# Nanobody mutations against an amidotransferase domain from *Kandleria vitulina*

The target is the Asn/Gln amidotransferase domain-containing protein from *Kandleria vitulina*, possibly one domain of it, and the binder is a nanobody. Residues are numbered sequentially along each chain.

Target sequence: MVQQLITKVQKDPKLLDQLTAHPTKTIEQLIGVDLPDEQVDEVIKKVLANVSTDKIGDVLGGLFKK

Starting nanobody: EVQLAESGGGLVEPGGSLRLSCAASGRSFGVIGRGWGRQAPGKQRELVATIAINGEIYYVDSVKGRFTISRDNAKNTVYLQMNSLKPEDTAVYYCNAIHLLPGFDYYISWGQGTQVTVSS

The two are predicted to dock like this:
């Protein structure tokens, strides 16, 4: 389940935006079940940690470069 | 909204060590990094260390080799081990969380701060 979400987010940047803006609604629509907020948050953490994106690295690395 | 609570600050002699802790509670979706900043009297706040959600670690040059950031995901807690402390490390240390926004924008939420004083 989480691996399928990771793959979908990697293929569709709009889905990442939806996840950050509307996490519960987006998860519910993608997996078809209603989860408690703590479980939604854990799913999002796993998705973000496993989405390979140079852009997140650019954001964080840029904060330390002056 | 995430709530951040720092602890572990204090007074220490030069060459000494301190370990800061930062517990997070509340909603933490969209957090792509956790870390620490500091503000010395009369200076701007600067970032010190960050551990990304994927495990990558960043340090400001002035602390490399002396400070180590780590995390305990089960406790939702981030640590800053500060070794070989110098008087210039004296500052209020704030833990932070870096939040991803649409379009890869971000904002940083900050804790209340804990004082670290390095003095003879």
């Amino acid at each position: 389940m989480v691996q399928q979400l990771i793959t979908k987010v990697q293929k569709d940047p709009k889905l990442l935006d939806q996840l950050t803006a509307h996490p519960t609604k987006t998860i519910e629509q993608l997996i078809g079940v209603d989860l408690p907020d703590e479980q939604v948050d854990e799913v999002i953490k796993k998705v973000l940690a496993n989405v390979s994106t140079d852009k997140i690295g650019d954001v964080l690395g840029g904060l330390f470069k002056k | 909204e995430v709530q951040l609570a720092e602890s572990g600050g204090g007074l220490v002699e030069p060459g000494g060590s301190l370990r800061l802790s930062c517990a997070a509670s509340g909603r933490s979706f969209g957090v792509i990094g956790r870390g620490w900043g500091r503000q010395a009297p009369g200076k701007q706040r600067e970032l010190v260390a960050t551990i990304a959600i994927n495990g990558e670690i960043y340090y400001v040059d002035s602390v490399k080799g002396r400070f180590t950031i780590s995390r305990d995901n089960a406790k939702n807690t981030v640590y800053l081990q500060m070794n070989s402390l110098k008087p210039e490390d004296t500052a209020v240390y704030y833990c932070n969380a870096i939040h991803l926004l649409p379009g890869f924008d971000y904002y940083i939420s900050w804790g209340q701060g804990t004082q670290v004083t390095v003095s003879s």

Every structure and every binding outcome described here was computed from modeled complexes of the two proteins; none was measured.

## I53->F

What was modeled in this step was I53->F, in CDR2 of the nanobody, and it appeared to leave predicted binding to the target unaffected. In the parent, the starting design, I53 packed against the target's K45, L48 and A49. F53 kept L48 and A49, gave up K45 and reached I56 instead. One greasy side chain replaced another, so the likely reason for the tie is that the hydrophobic contact was rearranged rather than lost. The parent stayed as it was, with isoleucine at 53.

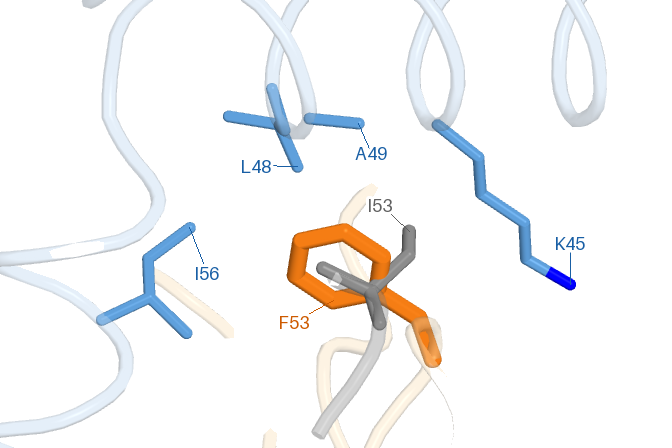
Close-up of I53->F, with the old side chain in gray, the new one in orange and the target's K45, L48, A49 and I56 in blue. Only one of the repeated predictions is pictured each time, with dashes for its possible hydrogen bonds; a bond that most other predictions lack is treated as absent in the text.

## S28->G and F104->W

In this model, S28->G in CDR1 together with F104->W in CDR3 rendered the nanobody no more or less sticky toward the target, as far as the prediction could tell. S28 had only grazed the target's D41 and K45, and G28 made no steady contact. F104 had packed on L16, K55 and I56; W104 held L16 and K55 but swapped I56 for S52. Nearby, the nanobody's P102 and G103 lost their contacts with D17. A large aromatic ring was kept at 104, which may be why so little changed overall. Neither mutation was carried forward.

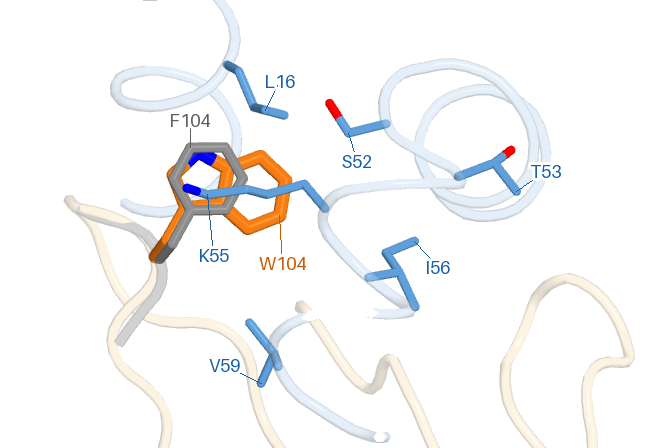
Close-up of F104->W, with the target's L16, S52, T53, K55, I56 and V59 drawn.

## R27->L and Y106->I

R27->L in CDR1 plus Y106->I in CDR3 rendered the nanobody less potent at binding the target, by prediction. In the parent, R27 packed on the target's D37 and D41 and formed salt bridges with both, while Y106 packed on V59 and L63. The model could not place the double mutant reliably, so its new contacts can't be described. Leucine has no charge to offer two aspartates, which probably hurt, but the two changes came together and the share of each is unknown. The parent kept R27 and Y106.

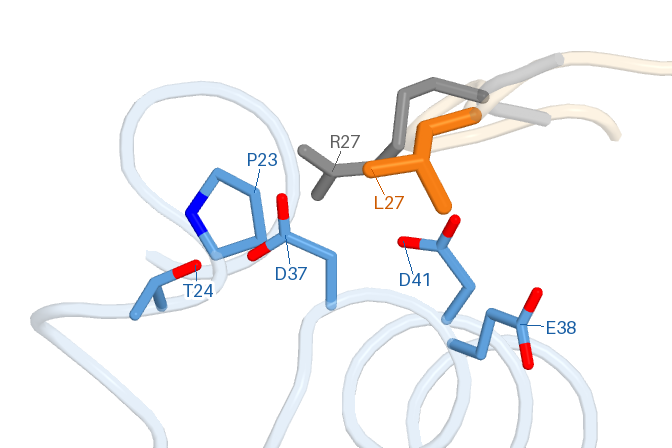
Close-up of R27->L, with the variant laid onto the earlier design's pose and the target's P23, T24, D37, E38 and D41 drawn.

## Y59->Q and L100->K

What was modeled next was Y59->Q in CDR2 with L100->K in CDR3, and the pair appeared to impair predicted binding to the target. Y59 had made only slight contact with the target's F64. L100 had done more, packing on L16 and T20. Once again the variant had no dependable pose, so we can't say where K100 went. A plausible reading is that a charged lysine was a poor substitute for leucine beside L16, though this step did not separate it from the change at 59. Both mutations were dropped.

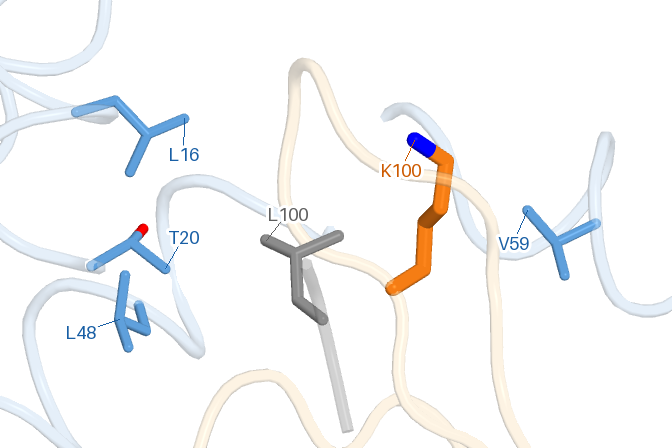
Close-up of L100->K, with the target's L16, T20, L48 and V59 drawn.

## Y106->F

In this model, Y106->F, now on its own in CDR3, rendered the nanobody neither stickier nor less sticky toward the target, again a prediction. Y106 had packed on the target's V59 and L63, and F106 packed on the same two residues. The only thing removed was the tyrosine's hydroxyl. Since the ring contacts survived, the inference is that the ring does the work here and the hydroxyl adds little. The parent retained its tyrosine.

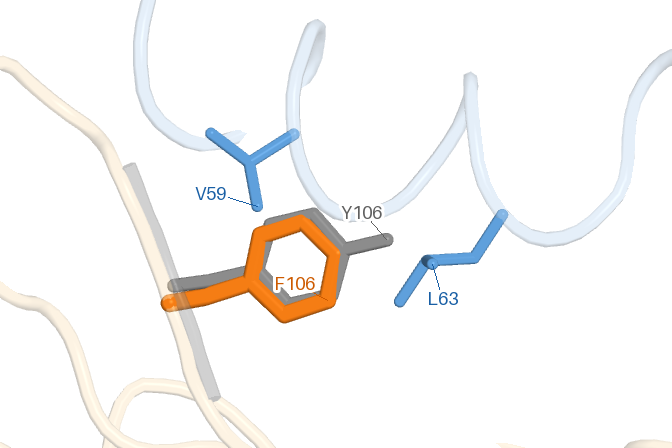
Close-up of Y106->F, with the target's V59 and L63 drawn.

## Y58->K

Y58->K, in CDR2, rendered the nanobody neither more nor less potent at binding the target in the prediction. Y58 had packed on the target's L60, G61 and F64. K58 still lay against G61 and F64 but let go of L60, while the nanobody's neighboring V60 picked up a contact with F64. Lysine carries a long carbon chain below its charge, and that may have covered enough of the same surface to make up for the lost ring. The parent was left unchanged.

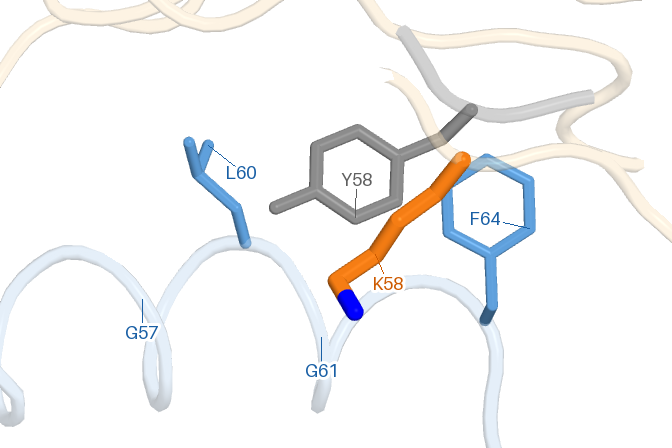
Close-up of Y58->K, with the target's G57, L60, G61 and F64 drawn.

## F29->G

What was modeled in this step was F29->G, in CDR1, and it appeared to enhance predicted binding to the target. On paper this looks like a loss: F29 had packed on the target's P23 and I44, and G29 only skimmed D41, I44, K45 and L48. But next door, the backbone of the nanobody's S28 gained a hydrogen bond to D41. Perhaps removing the bulky ring let this stretch of the loop sit closer to the helix; that is an inference, not something the contacts prove. G29 was carried forward into the new parent.

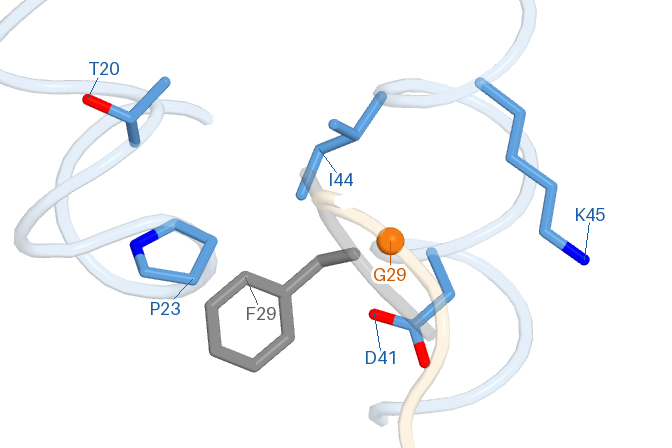
Close-up of F29->G, with the target's T20, P23, D41, I44 and K45 drawn.

## G30->K

In this model, G30->K, one residue further along CDR1, rendered the nanobody less sticky toward the target, according to the prediction. G30 had barely met the target's I44 and L48. K30 actually did more: it packed on T20 and P23, and its side chain hydrogen-bonded to the backbone of T20. So the contacts alone don't explain the drop. One possibility is that bringing a charged group up to this partly greasy surface cost more than the new contacts returned. Glycine stayed at 30.

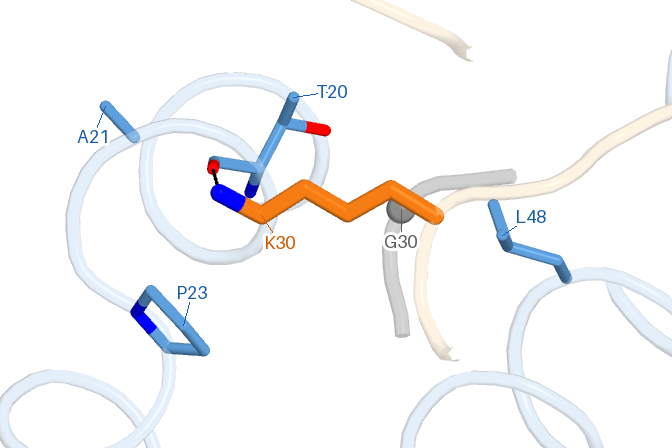
Close-up of G30->K, with the target's T20, A21, P23 and L48 drawn.

## G30->M and P102->K

G30->M in CDR1, combined with P102->K in CDR3, rendered the nanobody more potent at binding the target, by prediction. M30 packed on the target's L19, T20, P23 and L48, where glycine had had almost nothing to offer. K102 still packed on D17, as P102 had, and its backbone added a hydrogen bond to T20. A hydrogen bond between the nanobody's S28 and K45 was lost. Methionine is long and uncharged, which plausibly suits these neighbors, but the pair was tested only as a pair, so the credit can't be divided. Both mutations joined the parent.

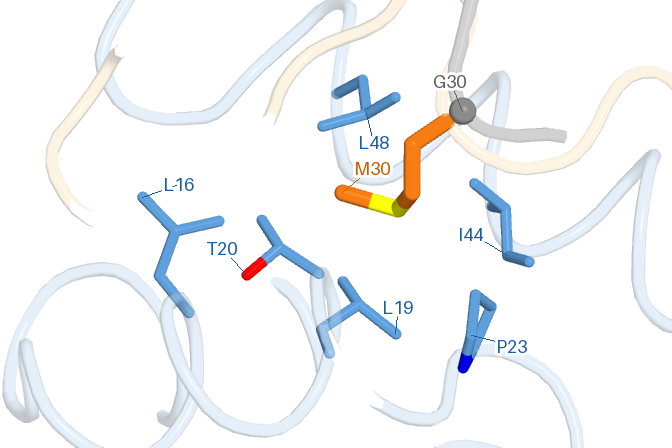
Close-up of G30->M, with the target's L16, L19, T20, P23, I44 and L48 drawn.

## S28->T

What was modeled here was S28->T, in CDR1, and it appeared to leave predicted binding to the target unaffected. The backbone of residue 28 kept its hydrogen bond to the target's D41, and T28 added one to K45. Elsewhere, the nanobody's L100 gained packing on L48 while M30 lost L19. Threonine is serine with one extra methyl group, and both carry a hydroxyl, so a small effect is what one might expect. The parent kept serine.

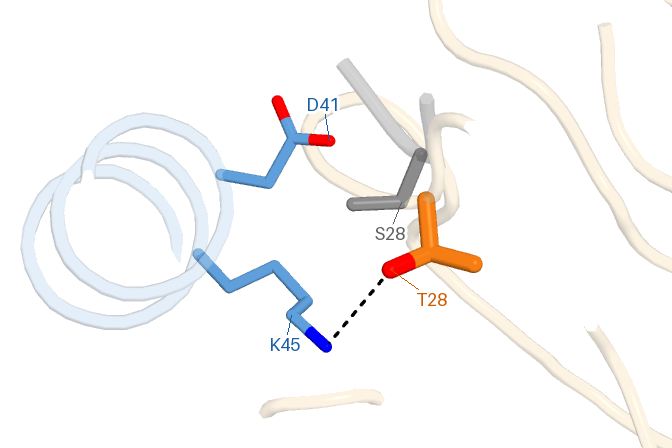
Close-up of S28->T, with the target's D41 and K45 drawn.

## S28->K and L100->Y

In this model, S28->K in CDR1 with L100->Y in CDR3 rendered the nanobody much less sticky toward the target, a large predicted loss. In the parent, the backbone of S28 hydrogen-bonded to the target's D41; K28 merely brushed D41. L100 had packed on T20, whereas Y100 packed on L16 and hydrogen-bonded to D17. The nanobody's M30 also lost P23. The new tyrosine contacts look respectable, so the loss of the backbone bond at 28 may have mattered more, but nothing here isolates it. Both mutations were discarded.

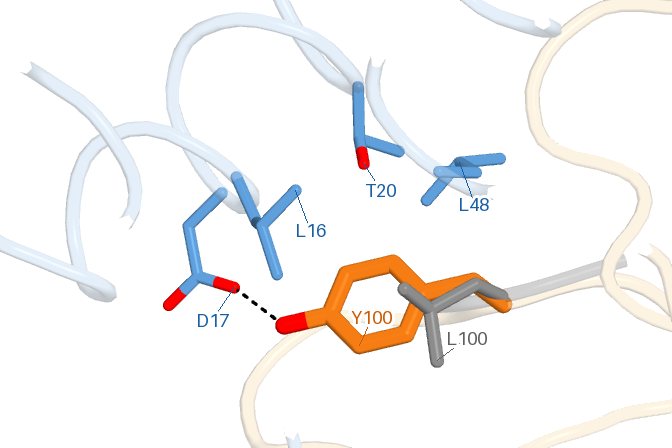
Close-up of L100->Y, with the target's L16, D17, T20 and L48 drawn.

## R27->H

R27->H, in CDR1, rendered the nanobody far less potent at binding the target in the prediction. In the parent, R27 packed on the target's D37 and D41, formed salt bridges with both, and hydrogen-bonded to T24. H27 just touched D41. Histidine is shorter than arginine and mostly uncharged at neutral pH, so it likely could not replace that pairing with two acids. This time the mutation stood alone, so the predicted loss belongs to position 27. Arginine stayed.

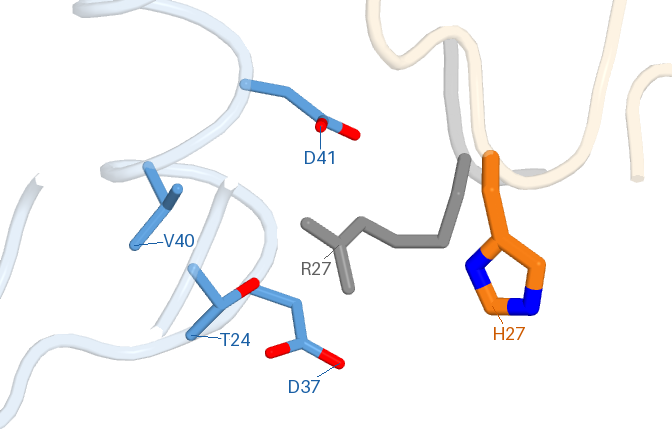
Close-up of R27->H, with the target's T24, D37, V40 and D41 drawn.

## G29->E

What was modeled in this step was G29->E, in CDR1, and it appeared to impair predicted binding to the target severely. G29 had lightly touched the target's D41, I44 and L48. E29 made only light contact too, with P23 and D41. The probable reason is charge: glutamate and aspartate are both negative, and they would repel each other at close range. The parent kept glycine at 29.

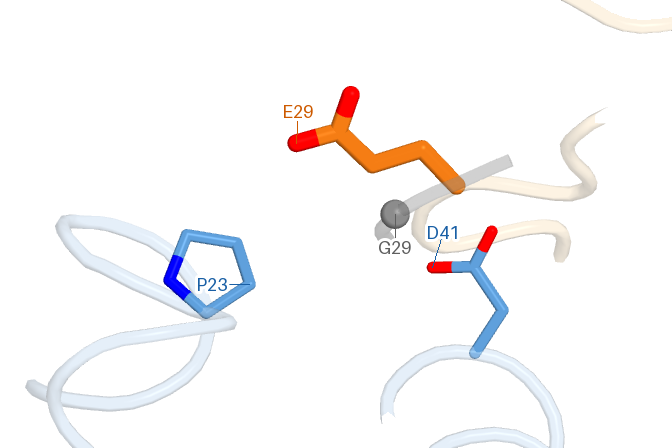
Close-up of G29->E, with the target's P23 and D41 drawn.

## I32->A and A52->H

In this model, I32->A in CDR1 plus A52->H in CDR2 rendered the nanobody far less sticky toward the target, again as predicted. I32 had packed on the target's I56 and L60, and A32 scarcely reached them. H52 moved the other way: A52 had only touched L60, while the histidine packed on both I56 and L60. So the same two target residues were still covered, but by a polar ring instead of a greasy side chain, which may be a weaker match. The step can't say which mutation did the damage, and neither was kept.

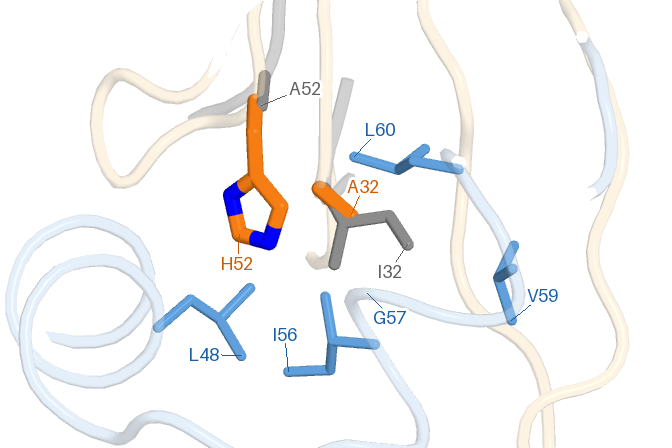
Close-up of I32->A and A52->H, with the target's L48, I56, G57, V59 and L60 drawn.

## G29->L and M30->G

G29->L and M30->G, side by side in CDR1, rendered the nanobody far less potent at binding the target, by prediction. G29 had made light contact with the target's D41, I44 and L48, while M30 had packed on L19, T20, P23 and L48. The variant could not be posed with any certainty, so its contacts are unknown. Taking methionine away removed a broad hydrophobic contact, a likely part of the loss, but bulk was added at 29 in the same move. The parent held on to G29 and M30.

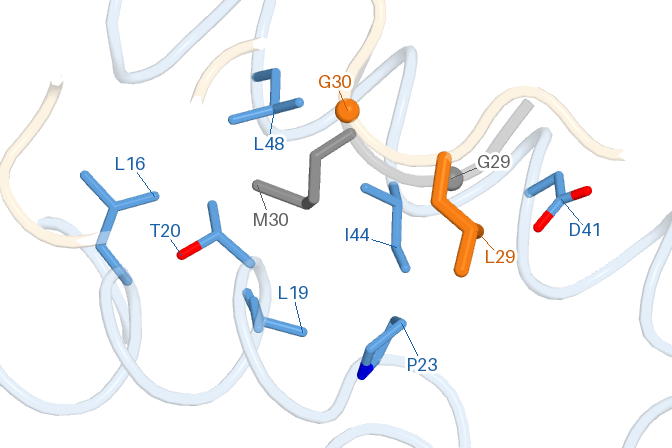
Close-up of M30->G and G29->L, with the target's L16, L19, T20, P23, D41, I44 and L48 drawn.

## F104->Y

What was modeled next was F104->Y, in CDR3, and it appeared to enhance predicted binding to the target. F104 had packed on the target's L16 and K55. Y104 kept both, added packing on D17 and T20, and its side chain hydrogen-bonded to D17, at the backbone as well as the side chain. Tyrosine is phenylalanine plus a hydroxyl, so the natural inference is that the ring held its place while the hydroxyl found a polar partner. Y104 went into the new parent.

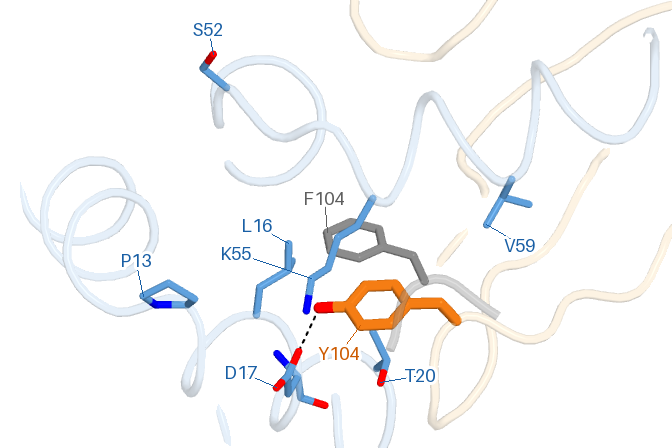
Close-up of F104->Y, with the target's P13, L16, D17, T20, S52, K55 and V59 drawn.

## S28->T and I98->V

In this model, S28->T in CDR1 with I98->V in CDR3 rendered the nanobody less sticky toward the target, by prediction. T28 kept the backbone hydrogen bond to the target's D41 and gained one to K45. V98 packed on L60 and L63, just as I98 had. Around them, the nanobody's R27 gained a hydrogen bond to T24 and I108 gained packing on L63, while G29 lost its backbone bond to D41 and M30 lost L19. S28->T had been neutral alone in an earlier parent, so valine's smaller size is a suspect, but only that. Both mutations were left out.

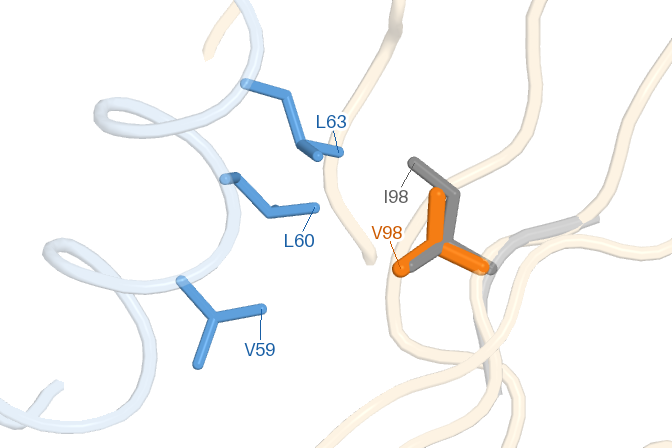
Close-up of I98->V, with the target's V59, L60 and L63 drawn.

## I53->V

I53->V, in CDR2, rendered the nanobody less potent at binding the target in the prediction. I53 had packed on the target's K45, L48 and A49; V53 kept L48 and A49 but lost K45. Contacts elsewhere shifted in both directions. Phenylalanine at this position had also lost K45 without a predicted penalty, so that contact is probably not the whole story. Valine is smaller than either, and may simply have filled the space less well. Isoleucine stayed.

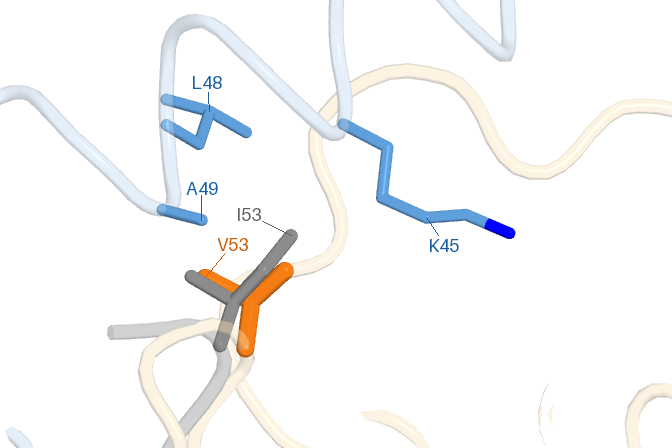
Close-up of I53->V, with the target's K45, L48 and A49 drawn.

## The final design

The best design overall was the parent from the F104->Y step. It carries F29->G, G30->M, P102->K and F104->Y, and it was predicted to bind far better than the starting nanobody.

Final nanobody: EVQLAESGGGLVEPGGSLRLSCAASGRSGMVIGRGWGRQAPGKQRELVATIAINGEIYYVDSVKGRFTISRDNAKNTVYLQMNSLKPEDTAVYYCNAIHLLKGYDYYISWGQGTQVTVSS

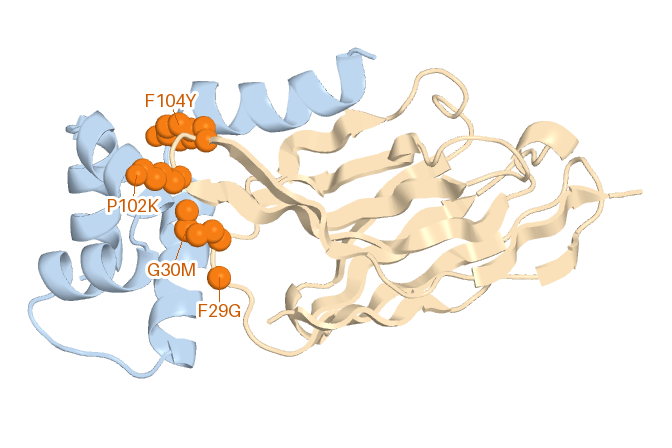
The whole final complex, with the target in pale blue, the nanobody in pale orange and the side chains that differ from the start as orange spheres.

## What this target wants from a binder

The predictions favor a positive charge facing the target's D37 and D41. Arginine at 27 supplied it, and histidine there was predicted to be much worse.

Next to it, they favor a small residue at 29. Glycine beat phenylalanine, and glutamate fared badly near D41. Leucine also did, though it was tested alongside the loss of M30. At 28, serine and threonine looked interchangeable when swapped alone.

At 30, a long, uncharged side chain looks promising against L19, T20, P23 and L48. Methionine did well there, but always with a partner mutation, while lysine alone was predicted to hurt.

The greasy surface around L48, I56, L60 and L63 calls for hydrophobic side chains of good size. At 53, isoleucine and phenylalanine tied, and valine fell behind. Keeping isoleucine at 32 and 98 and leucine at 100 is the cautious choice, since changes there lost ground, though only ever in pairs. At 106 an aromatic ring seems to be enough, with or without its hydroxyl. Position 58 was more forgiving, accepting lysine for tyrosine.

At 104, the predictions favor an aromatic ring that also carries a hydroxyl, to pack by L16 and K55 and hydrogen-bond to D17. Lysine at 102 came in with M30, so its own value is still open.

What to avoid, then, is losing the arginine at 27, placing bulk or negative charge at 29, and trimming the hydrophobic side chains that cover the greasy surface. New contacts are not a guarantee either: K30 gained several and was still predicted to bind less well.